# Swap by swap across a MurD-type ligase surface: what a minibinder's residues do

The binder covers a shallow groove on the target, made of a greasy floor, a rim carrying acidic side chains, and a loop with exposed backbone along one edge. The target is UDP-N-acetylmuramoyl-L-alanyl-D-glutamate synthetase from a Chloroflexota bacterium, possibly just one domain of it. Enzymes of this family add D-glutamate to a precursor of the bacterial cell wall.

Target sequence: MRAGVEGFGGVPHRLELVRTWGGAAWYNDSIATAPERAIAAICAFDEPLVLLLGGRDKKLPWDELATLIHQRVDHVILFGEAADLIERAIRSQASERPYTLARCEDLRQAVQAVAEVVEPGDVVLLSPGGTSFDAFRDFAERGEQYRLWVNELS

Starting minibinder, 69 residues: GLKHDIRIPFERDGVQYHLLVSAEKGSFDISPPMPPGKALKLERRFADAVREAKDDADARRRIEAIVNQ

Computed backbone of the complex, before any changes:
């Protein structure tokens, strides 16, 4: 199952399907304000993943998420204050499986970058692993802005 | 996977780049930095090339084809 709650409006910002665009299903999991929440979100999908990670670090470990990324995620897009820390966690681990990783200045640029790379069958997953306070009032505002920017894609 | 790192110079949009493909880390490094969307688009093709390649030489040939059109 792709979401914890499906159907009647769902739970906003928790594995919320926003749109199908570019042949990809774009999900909003802005509620993921810790790395363990992002781990759970990744595990909900079998499709090729384009994962957006970022925000502000809560001084929590990223090692387990980085390990899962090397097992399951093909494309990583980083944004926000935690981008450098997350990149180091991911790149410091050995992996024989190729992956892509890009740094973006902010979530809006991240959405635009993902739009250039998606292919049919991909899942795009915003599951940041960090809090939103580096750029947003709260995770709900982050999720609302993500939804708006995804809906603006043409 | 790759046995050895691959290093490929290439030009795109008038800029001279260098690609490092890390055998140990599975990563792609393009320097100087490319705009993120363009980098991701190329890197996705590089990742596919590495996955499909029979050996390091085949991976290099496939990646060279990508950057040279």
């Amino acid at each position: 199952m792709r979401a914890g709650v499906e159907g009647f409006g769902g739970v906003p910002h928790r594995l919320e399907l926003v749109r199908t665009w570019g042949g990809a299903a774009w999900y909003n999991d802005s509620i993921a304000t810790a790395p363990e929440r992002a781990i759970a979100a990744i595990c909900a999908f079998d499709e090729p993943l384009v994962l957006l990670l970022g925000g502000r670090d809560k001084k929590l470990p990223w090692d387990e998420l980085a390990t899962l990324i090397h097992q399951r995620v093909d494309h990583v897009i980083l944004f926000g204050e935690a981008a450098d820390l997350i990149e180091r966690a991911i790149r410091s681990q050995a992996s024989e499986r190729p992956y892509t990783l890009a740094r973006c200045e902010d979530l809006r640029q991240a959405v635009q970058a993902v739009a250039e790379v998606v292919e049919p069958g991909d899942v795009v997953l915003l599951s940041p692993g960090g809090t939103s306070f580096d750029a947003f009032r709260d995770f709900a505002e982050r999720g609302e802005q993500y939804r708006l920017w995804v809906n603006e894609l043409s | 996977g790759l046995k050895h790192d691959i290093r490929i110079p290439f030009e795109r949009d008038g800029v001279q780049y260098h690609l490092l493909v890390s055998a140990e880390k599975g990563s792609f490094d393009i320097s100087p930095p490319m705009p993120p969307g363009k980098a991701l688009k190329l890197e996705r093709r590089f990742a596919d090339a590495v996955r499909e390649a029979k050996d390091d030489a085949d991976a290099r040939r496939r990646i060279e084809a990508i950057v040279n059109q």

Structures and outcomes alike are computed here; no change in binding has been checked by experiment.

On the target, the floor is built from Ile77, Thr100, Leu101, Ala102 and Cys104, with Ala113 and Val117 from a neighbouring helix. Glu116, Glu119 and Asp122 supply negative charge, and the loop from Gln93 to Tyr99 forms the edge.

The binder brings two elements. Its helix 1 lays Leu40 into the floor, with Glu43 against Thr100 and Arg44 reaching the acids. Its strand 3, with the loop before it, runs along the target's edge: Glu24 and Gly26 make backbone hydrogen bonds there, and Phe28 covers Pro98 and Tyr99.

Each design below changes the reference, meaning the best design up to that point.

## 1. K38N

Lys38 sits near the start of the binder's helix 1 and has no lasting contact with the target. The swap trades a long, positive side chain for a short, neutral, polar one.

This design is predicted to destabilize the complex, so the starting binder remains the reference. The model gives no reliable placement for Asn38, and with no contact lost, the interface doesn't explain the result.

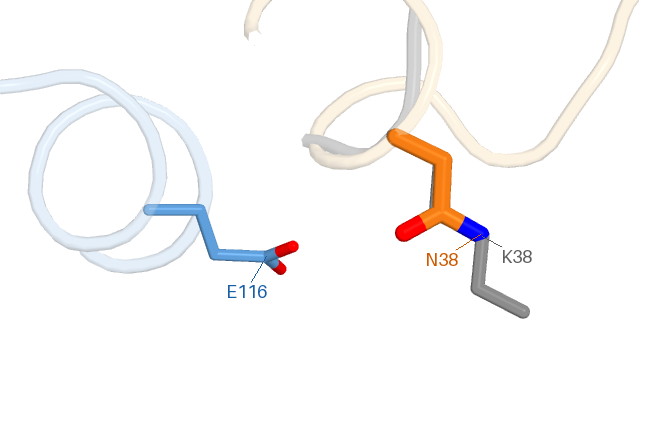
Close-up of K38N laid onto the earlier design's pose, with the old side chain in gray, the new one in orange and the target's Glu116 in blue. Only one of the repeated predictions is pictured each time, with dashes for its possible hydrogen bonds; some don't hold up in repeat predictions, and the text doesn't count them.

## 2. A47P + R51N

Both positions are on helix 1. Ala47 rests against the target's Pro98. Arg51 also touches Pro98, hydrogen-bonds to its backbone, and forms a salt bridge with Asp74.

The pair is predicted to destabilize the complex, and the reference is kept. Neither new residue can be placed with confidence. Proline inside a helix and the loss of a positive charge facing Asp74 are both plausible causes, but the two swaps can't be separated.

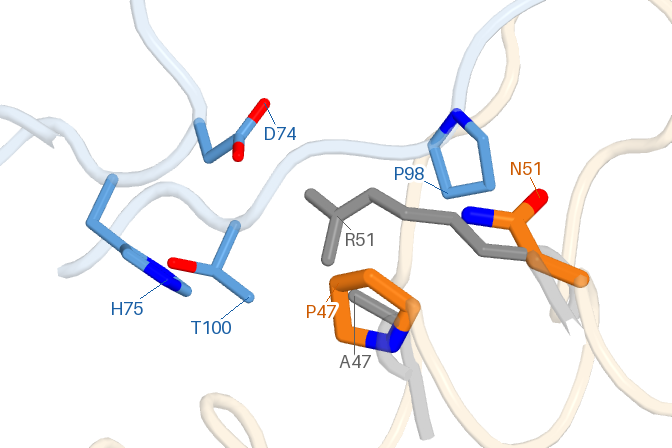
Close-up of A47P + R51N, with the target's Asp74, His75, Pro98 and Thr100.

## 3. G37Y

Gly37, in the first turn of helix 1, lightly brushes the target's Ala113 and Glu116. Tyrosine puts a large aromatic ring where there was no side chain at all.

The prediction is that this swap destabilizes the complex; the reference doesn't change. No dependable position emerges for Tyr37. The likely problem is size, since the helix already runs close to the target here.

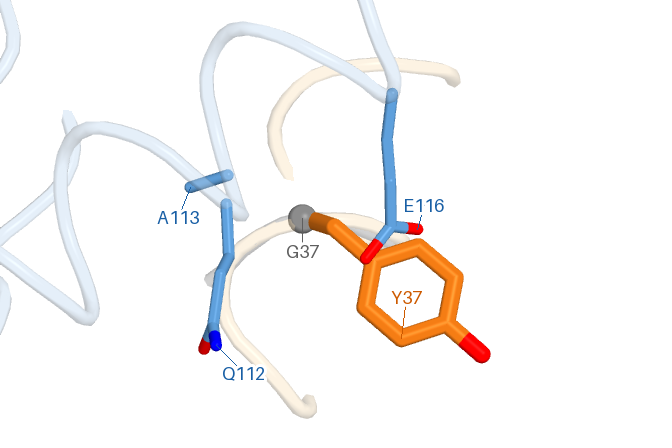
Close-up of G37Y laid onto the earlier design's pose, with the target's Gln112, Ala113 and Glu116.

## 4. K38R

Back at Lys38, which makes no lasting contact, this swap keeps the positive charge and changes only the shape of the group carrying it.

Neither a gain nor a loss in stability is predicted, and the reference stays in place. Arg38 just grazes the target's Glu116. Like has replaced like, which probably accounts for the flat result.

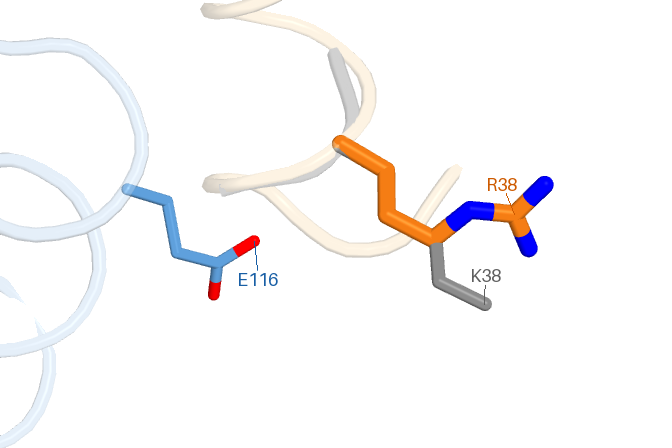
Close-up of K38R beside the target's Glu116.

## 5. E43P

Glu43 lies in the middle of helix 1, against the target's Thr100. Proline is compact and rigid, and it lacks the backbone NH that a helix normally uses to hold itself together.

The complex is predicted to be destabilized, so the swap is dropped. Pro43 has no trustworthy pose. The likeliest reason is damage to the helix itself, which also carries Leu40 and Arg44.

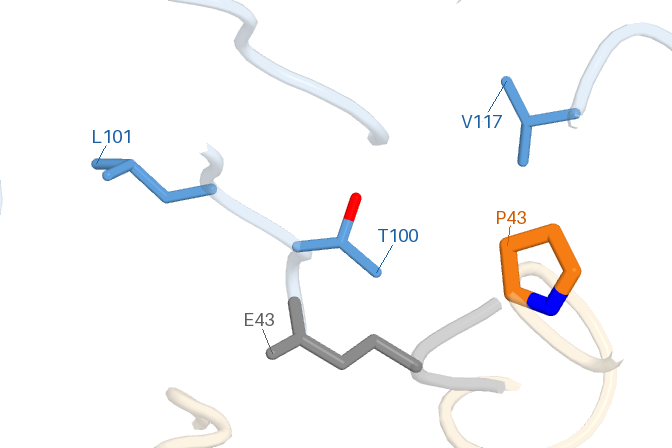
Close-up of E43P laid onto the earlier design's pose, with the target's Thr100, Leu101 and Val117.

## 6. R44L

Arg44 is the busiest polar residue in the binder. It forms salt bridges with the target's Glu119 and Asp122, hydrogen-bonds to His75 and to the backbone of Val117, and lies along His75, Val117 and Glu119. Leucine keeps some greasy bulk but has no charge.

R44L is predicted to destabilize the complex, and the reference holds. Where Leu44 would settle is unclear. Leucine can't pair with two acids, which is probably what costs the design.

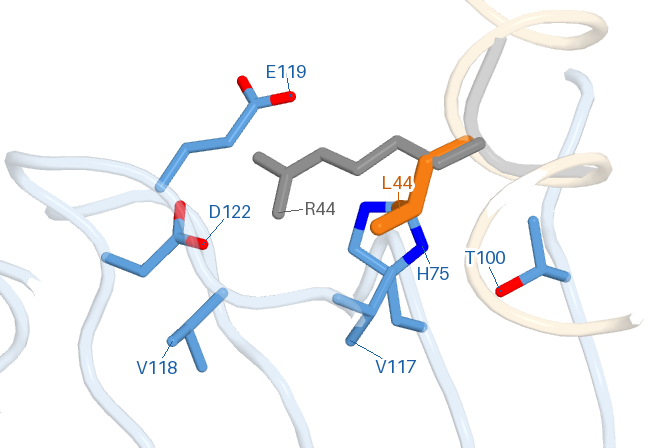
Close-up of R44L laid onto the earlier design's pose, with the target's His75, Thr100, Val117, Val118, Glu119 and Asp122.

## 7. K41M

Lys41, one helical turn before position 44, makes slight contact with the target's Glu116 and Val117. Methionine is similar in length but uncharged.

Again the complex is predicted to be destabilized, and the reference is unchanged. Met41 gets no firm placement. Losing a positive charge close to Glu116 is a reasonable explanation, though the original contact was a light one.

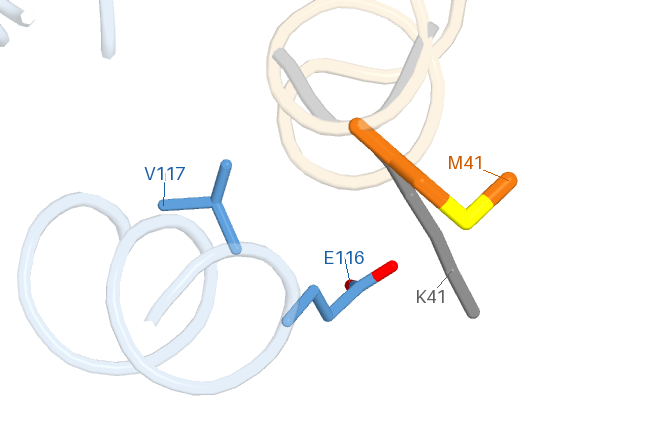
Close-up of K41M laid onto the earlier design's pose, with the target's Glu116 and Val117.

## 8. G37A + R51W

Gly37 lightly touches the target's Ala113 and Glu116, while Arg51 holds Asp74 and Pro98. The first swap adds a single methyl group; the second replaces a charged chain with a broad aromatic one.

Together they are predicted to destabilize the complex, so neither is carried forward. The model is unsure of both new side chains. Tryptophan could in principle cover Pro98, but it can't form the salt bridge with Asp74. How much the alanine contributes is unknown.

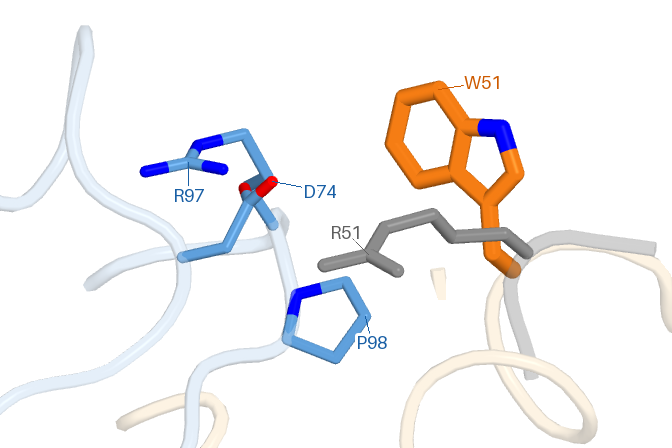
Close-up of R51W, with the target's Asp74, Arg97 and Pro98.

## 9. R44Y

This swap returns to Arg44 and its salt bridges with the target's Glu119 and Asp122. Tyrosine offers an aromatic ring and a hydroxyl group, so it keeps some polarity but no positive charge.

The swap is predicted to destabilize the complex, and Arg44 stays in the reference. Tyr44 lacks a convincing pose. As with leucine, the missing charge is the probable cause, and a hydroxyl group doesn't appear to make up for it.

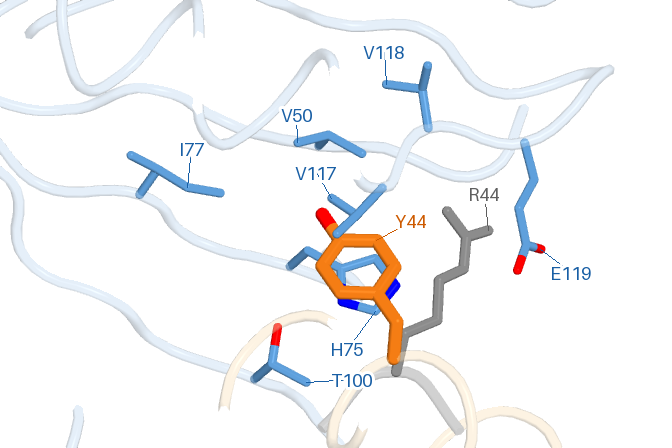
Close-up of R44Y, with the target's Val50, His75, Ile77, Thr100, Val117, Val118 and Glu119.

## 10. K25E

Lys25 is in the loop leading into the binder's strand 3, and its side chain hydrogen-bonds to the backbone of the target's Arg91. Glutamate reverses the charge.

The design is predicted to destabilize the complex, leaving the reference as it was. Glu25 can't be positioned reliably. An acid is a poor stand-in for lysine's amine, so the bond to Arg91's backbone is probably lost.

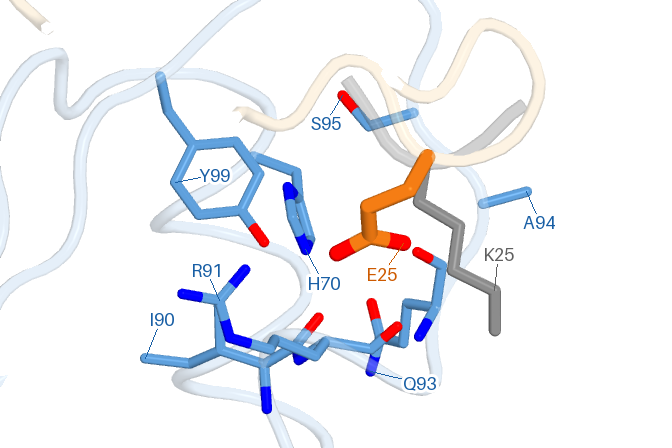
Close-up of K25E laid onto the earlier design's pose, with the target's His70, Ile90, Arg91, Gln93, Ala94, Ser95 and Tyr99.

## 11. G37L + R51M

Here Gly37, close to the target's Ala113 and Glu116, becomes a bulky greasy residue. Arg51, the partner of Asp74 and Pro98, becomes a flexible uncharged one.

The combination is predicted to destabilize the complex and is set aside. Neither Leu37 nor Met51 lands in a pose worth trusting. Crowding at 37 and lost charge at 51 would both fit, and this design can't tell them apart.

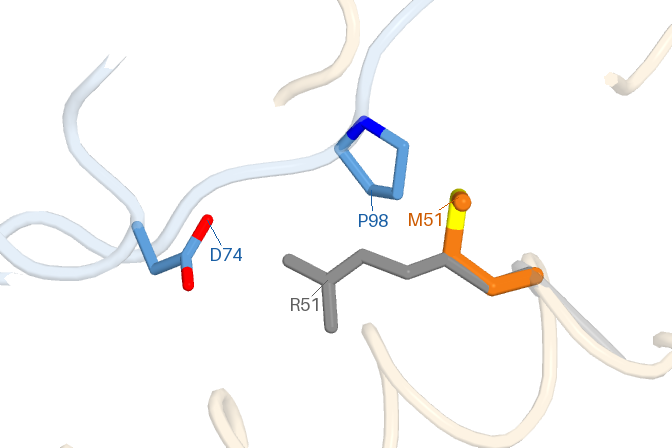
Close-up of R51M laid onto the earlier design's pose, with the target's Asp74 and Pro98.

## 12. K25D + D29I

Lys25 hydrogen-bonds to the backbone of the target's Arg91. Asp29, further along strand 3, has no lasting contact. One swap reverses a charge; the other turns an acid into a greasy, branched side chain.

Destabilization of the complex is predicted, and the reference carries on unchanged. The new contacts can't be read with any certainty. Losing lysine's amine at 25 is a likely factor, while the share due to Ile29 is unresolved.

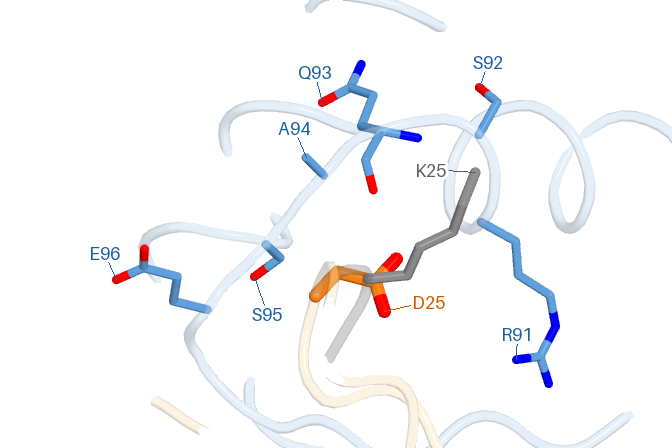
Close-up of K25D laid onto the earlier design's pose, with the target's Arg91, Ser92, Gln93, Ala94, Ser95 and Glu96.

## 13. K38Y

Lys38, still without a lasting contact, is exchanged for a large aromatic residue with no charge.

This too is predicted to destabilize the complex, so lysine remains. Tyr38 has no well-defined position. Since Lys38 had no real contact to lose, the interface offers no clear reason.

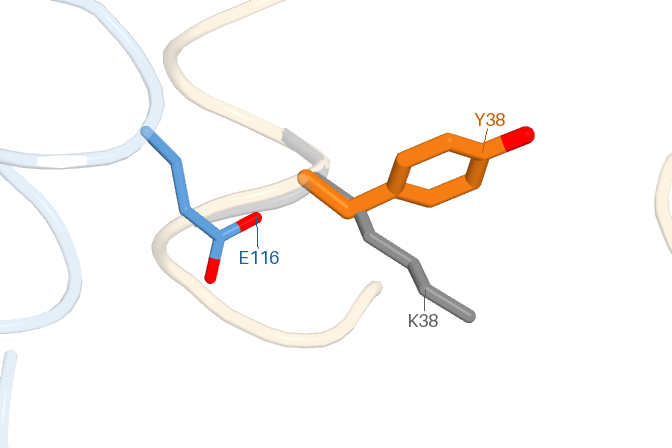
Close-up of K38Y laid onto the earlier design's pose, beside the target's Glu116.

## 14. E24A + K38P

Glu24 lies in the loop before strand 3, where its backbone, not its side chain, hydrogen-bonds to the backbone of the target's Ser95. Lys38 has no lasting contact. Alanine removes a charge, and proline puts a rigid residue near the start of helix 1.

The pair is predicted to stabilize the complex, and it becomes the new reference. Ala24 keeps the backbone bond to Ser95, Pro38 lightly meets Glu116, and the binder's Pro36 now rests on Gln109. Proline is often well tolerated in a helix's first turn, which may help here, but credit can't be divided between the swaps.

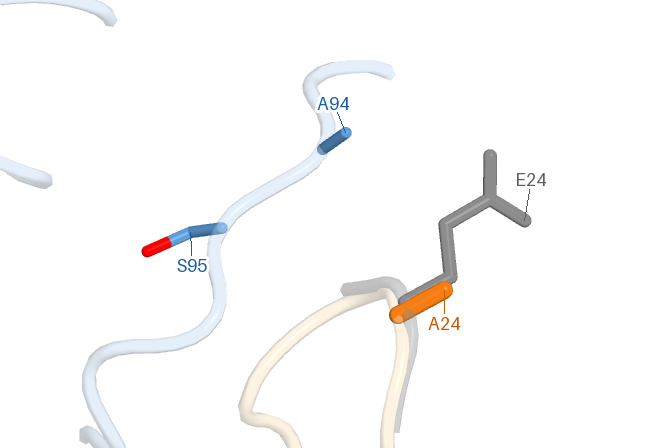
Close-up of E24A, with the target's Ala94 and Ser95.

## 15. Y17R

Tyr17 is on the binder's strand 2, with no lasting contact to the target. Arginine replaces an aromatic ring with a long, positive chain.

The swap is predicted to stabilize the complex, so Arg17 joins Ala24 and Pro38 in the reference. Yet Arg17 doesn't touch the target either, and the contact between Pro36 and Gln109 disappears. The contacts don't explain this gain.

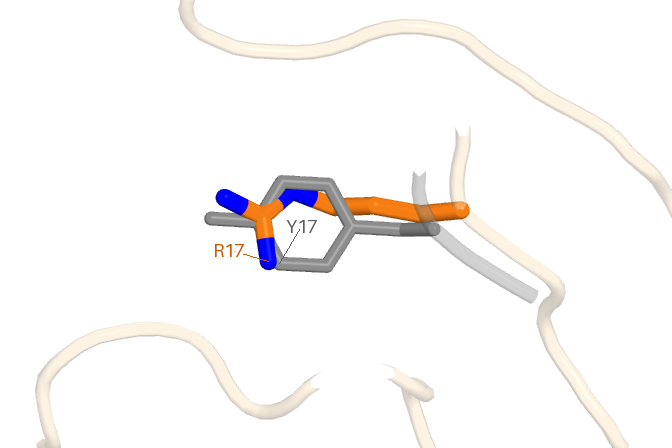
Close-up of Y17R, where no target residue is close enough to be drawn.

## 16. F28N

Phe28, on strand 3, lies against the target's Pro98 and Tyr99. Asparagine is smaller and polar, with no ring.

A large destabilization of the complex is predicted, and Phe28 is retained. Asn28 has no pose that can be relied on. The probable reason is the loss of a greasy aromatic surface against proline and tyrosine.

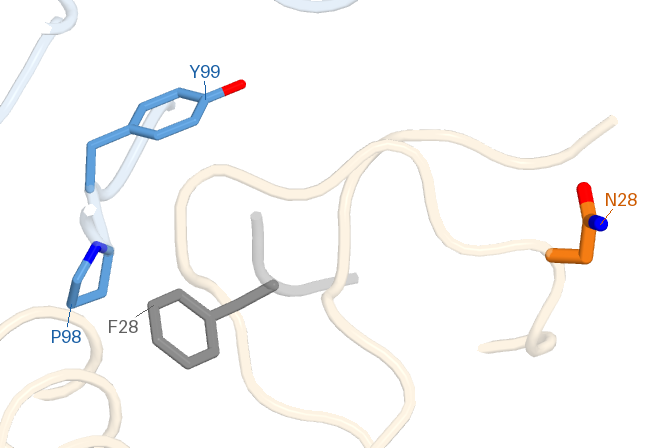
Close-up of F28N laid onto the earlier design's pose, with the target's Pro98 and Tyr99.

## 17. A24K + G37E

Ala24 contributes its backbone hydrogen bond to the target's Ser95, and Gly37 lightly touches Ala113 and Glu116. Both swaps add long, charged side chains, one positive and one negative.

Together they are predicted to destabilize the complex strongly, and the reference is kept. The model can't settle either residue. Glu37 would bring a negative charge towards Glu116, a likely source of repulsion, but Lys24 may also contribute.

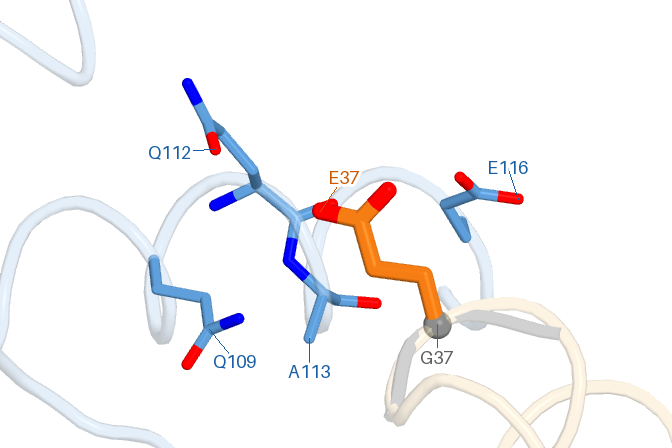
Close-up of G37E laid onto the earlier design's pose, with the target's Gln109, Gln112, Ala113 and Glu116.

## 18. E43Q

Glu43 rests on the target's Thr100 from the middle of helix 1. Glutamine has nearly the same size and shape, but an amide replaces the negative acid.

The complex is predicted to be strongly stabilized, and Gln43 enters the reference. It keeps the contact with Thr100 and adds a side-chain hydrogen bond to the backbone of Leu101. Elsewhere, Asp29 gains a salt bridge with Arg91, Pro36 returns to Gln109, Leu40 reaches Leu101, and Arg51 is no longer close to the like-charged Arg97. A neutral amide probably suits this spot better than an acid.

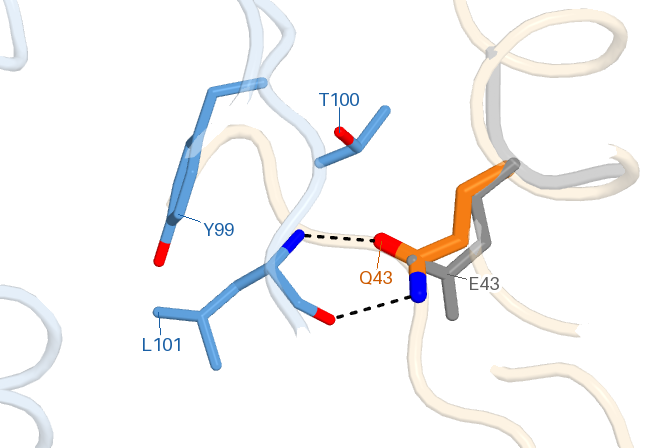
Close-up of E43Q, with the target's Tyr99, Thr100 and Leu101.

## 19. L40V

Leu40 is the greasy centre of helix 1, surrounded by the target's Ile77, Thr100, Leu101, Ala102, Ala113 and Val117. Valine is also greasy, but shorter.

The swap is predicted to destabilize the complex by a large margin, and leucine stays. Val40 isn't placed with confidence. The shorter side chain probably fills the pocket less well.

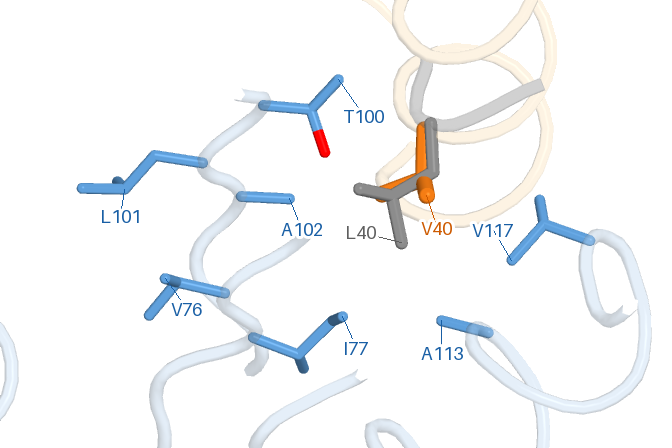
Close-up of L40V, with the target's Val76, Ile77, Thr100, Leu101, Ala102, Ala113 and Val117.

## The best design, and what this target wants

The overall best carries Y17R + E24A + K38P + E43Q and is predicted to be far more stable in complex than the starting binder.

Best design: GLKHDIRIPFERDGVQRHLLVSAAKGSFDISPPMPPGPALKLQRRFADAVREAKDDADARRRIEAIVNQ

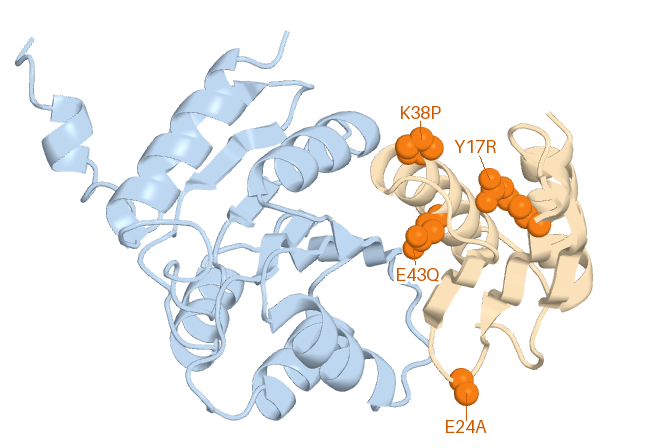
The whole final complex, with the target in pale blue, the binder in pale orange and the side chains that differ from the start as orange spheres.

The predictions favor a greasy residue of leucine's size at binder position 40, filling the pocket around Ile77, Ala102 and Val117; even valine appears too small. Position 43 favors a neutral, polar side chain that can rest on Thr100 and hydrogen-bond to Leu101's backbone, as glutamine does. Proline there is disfavored.

Position 44 calls for arginine, facing Glu119 and Asp122, since neither leucine nor tyrosine replaces it. Position 41 favors lysine near Glu116, on the evidence of one swap.

Along the edge, position 28 wants an aromatic residue against Pro98 and Tyr99. Position 25 wants lysine for the backbone of Arg91, and acids look unsuitable. Position 24 works through its backbone, so a small alanine is enough, though its own effect was never isolated.

Position 37 is best left as glycine: tyrosine fails alone, and alanine, leucine and glutamate fail in company. Arg51 looks useful beside Asp74, but it was only ever changed alongside another residue, and it has no steady contact in the final model. Position 38 follows no simple rule: arginine matches lysine, asparagine and tyrosine do worse, and proline appears only in a successful pair. Arg17 helps in the prediction for reasons the interface doesn't show.

In short, the predictions favor a well-filled greasy centre, positive charge towards the acidic rim, an aromatic residue on the proline-tyrosine edge, and an unbroken helix. They warn against bulk at Gly37 and against acids where the target offers backbone to bond with.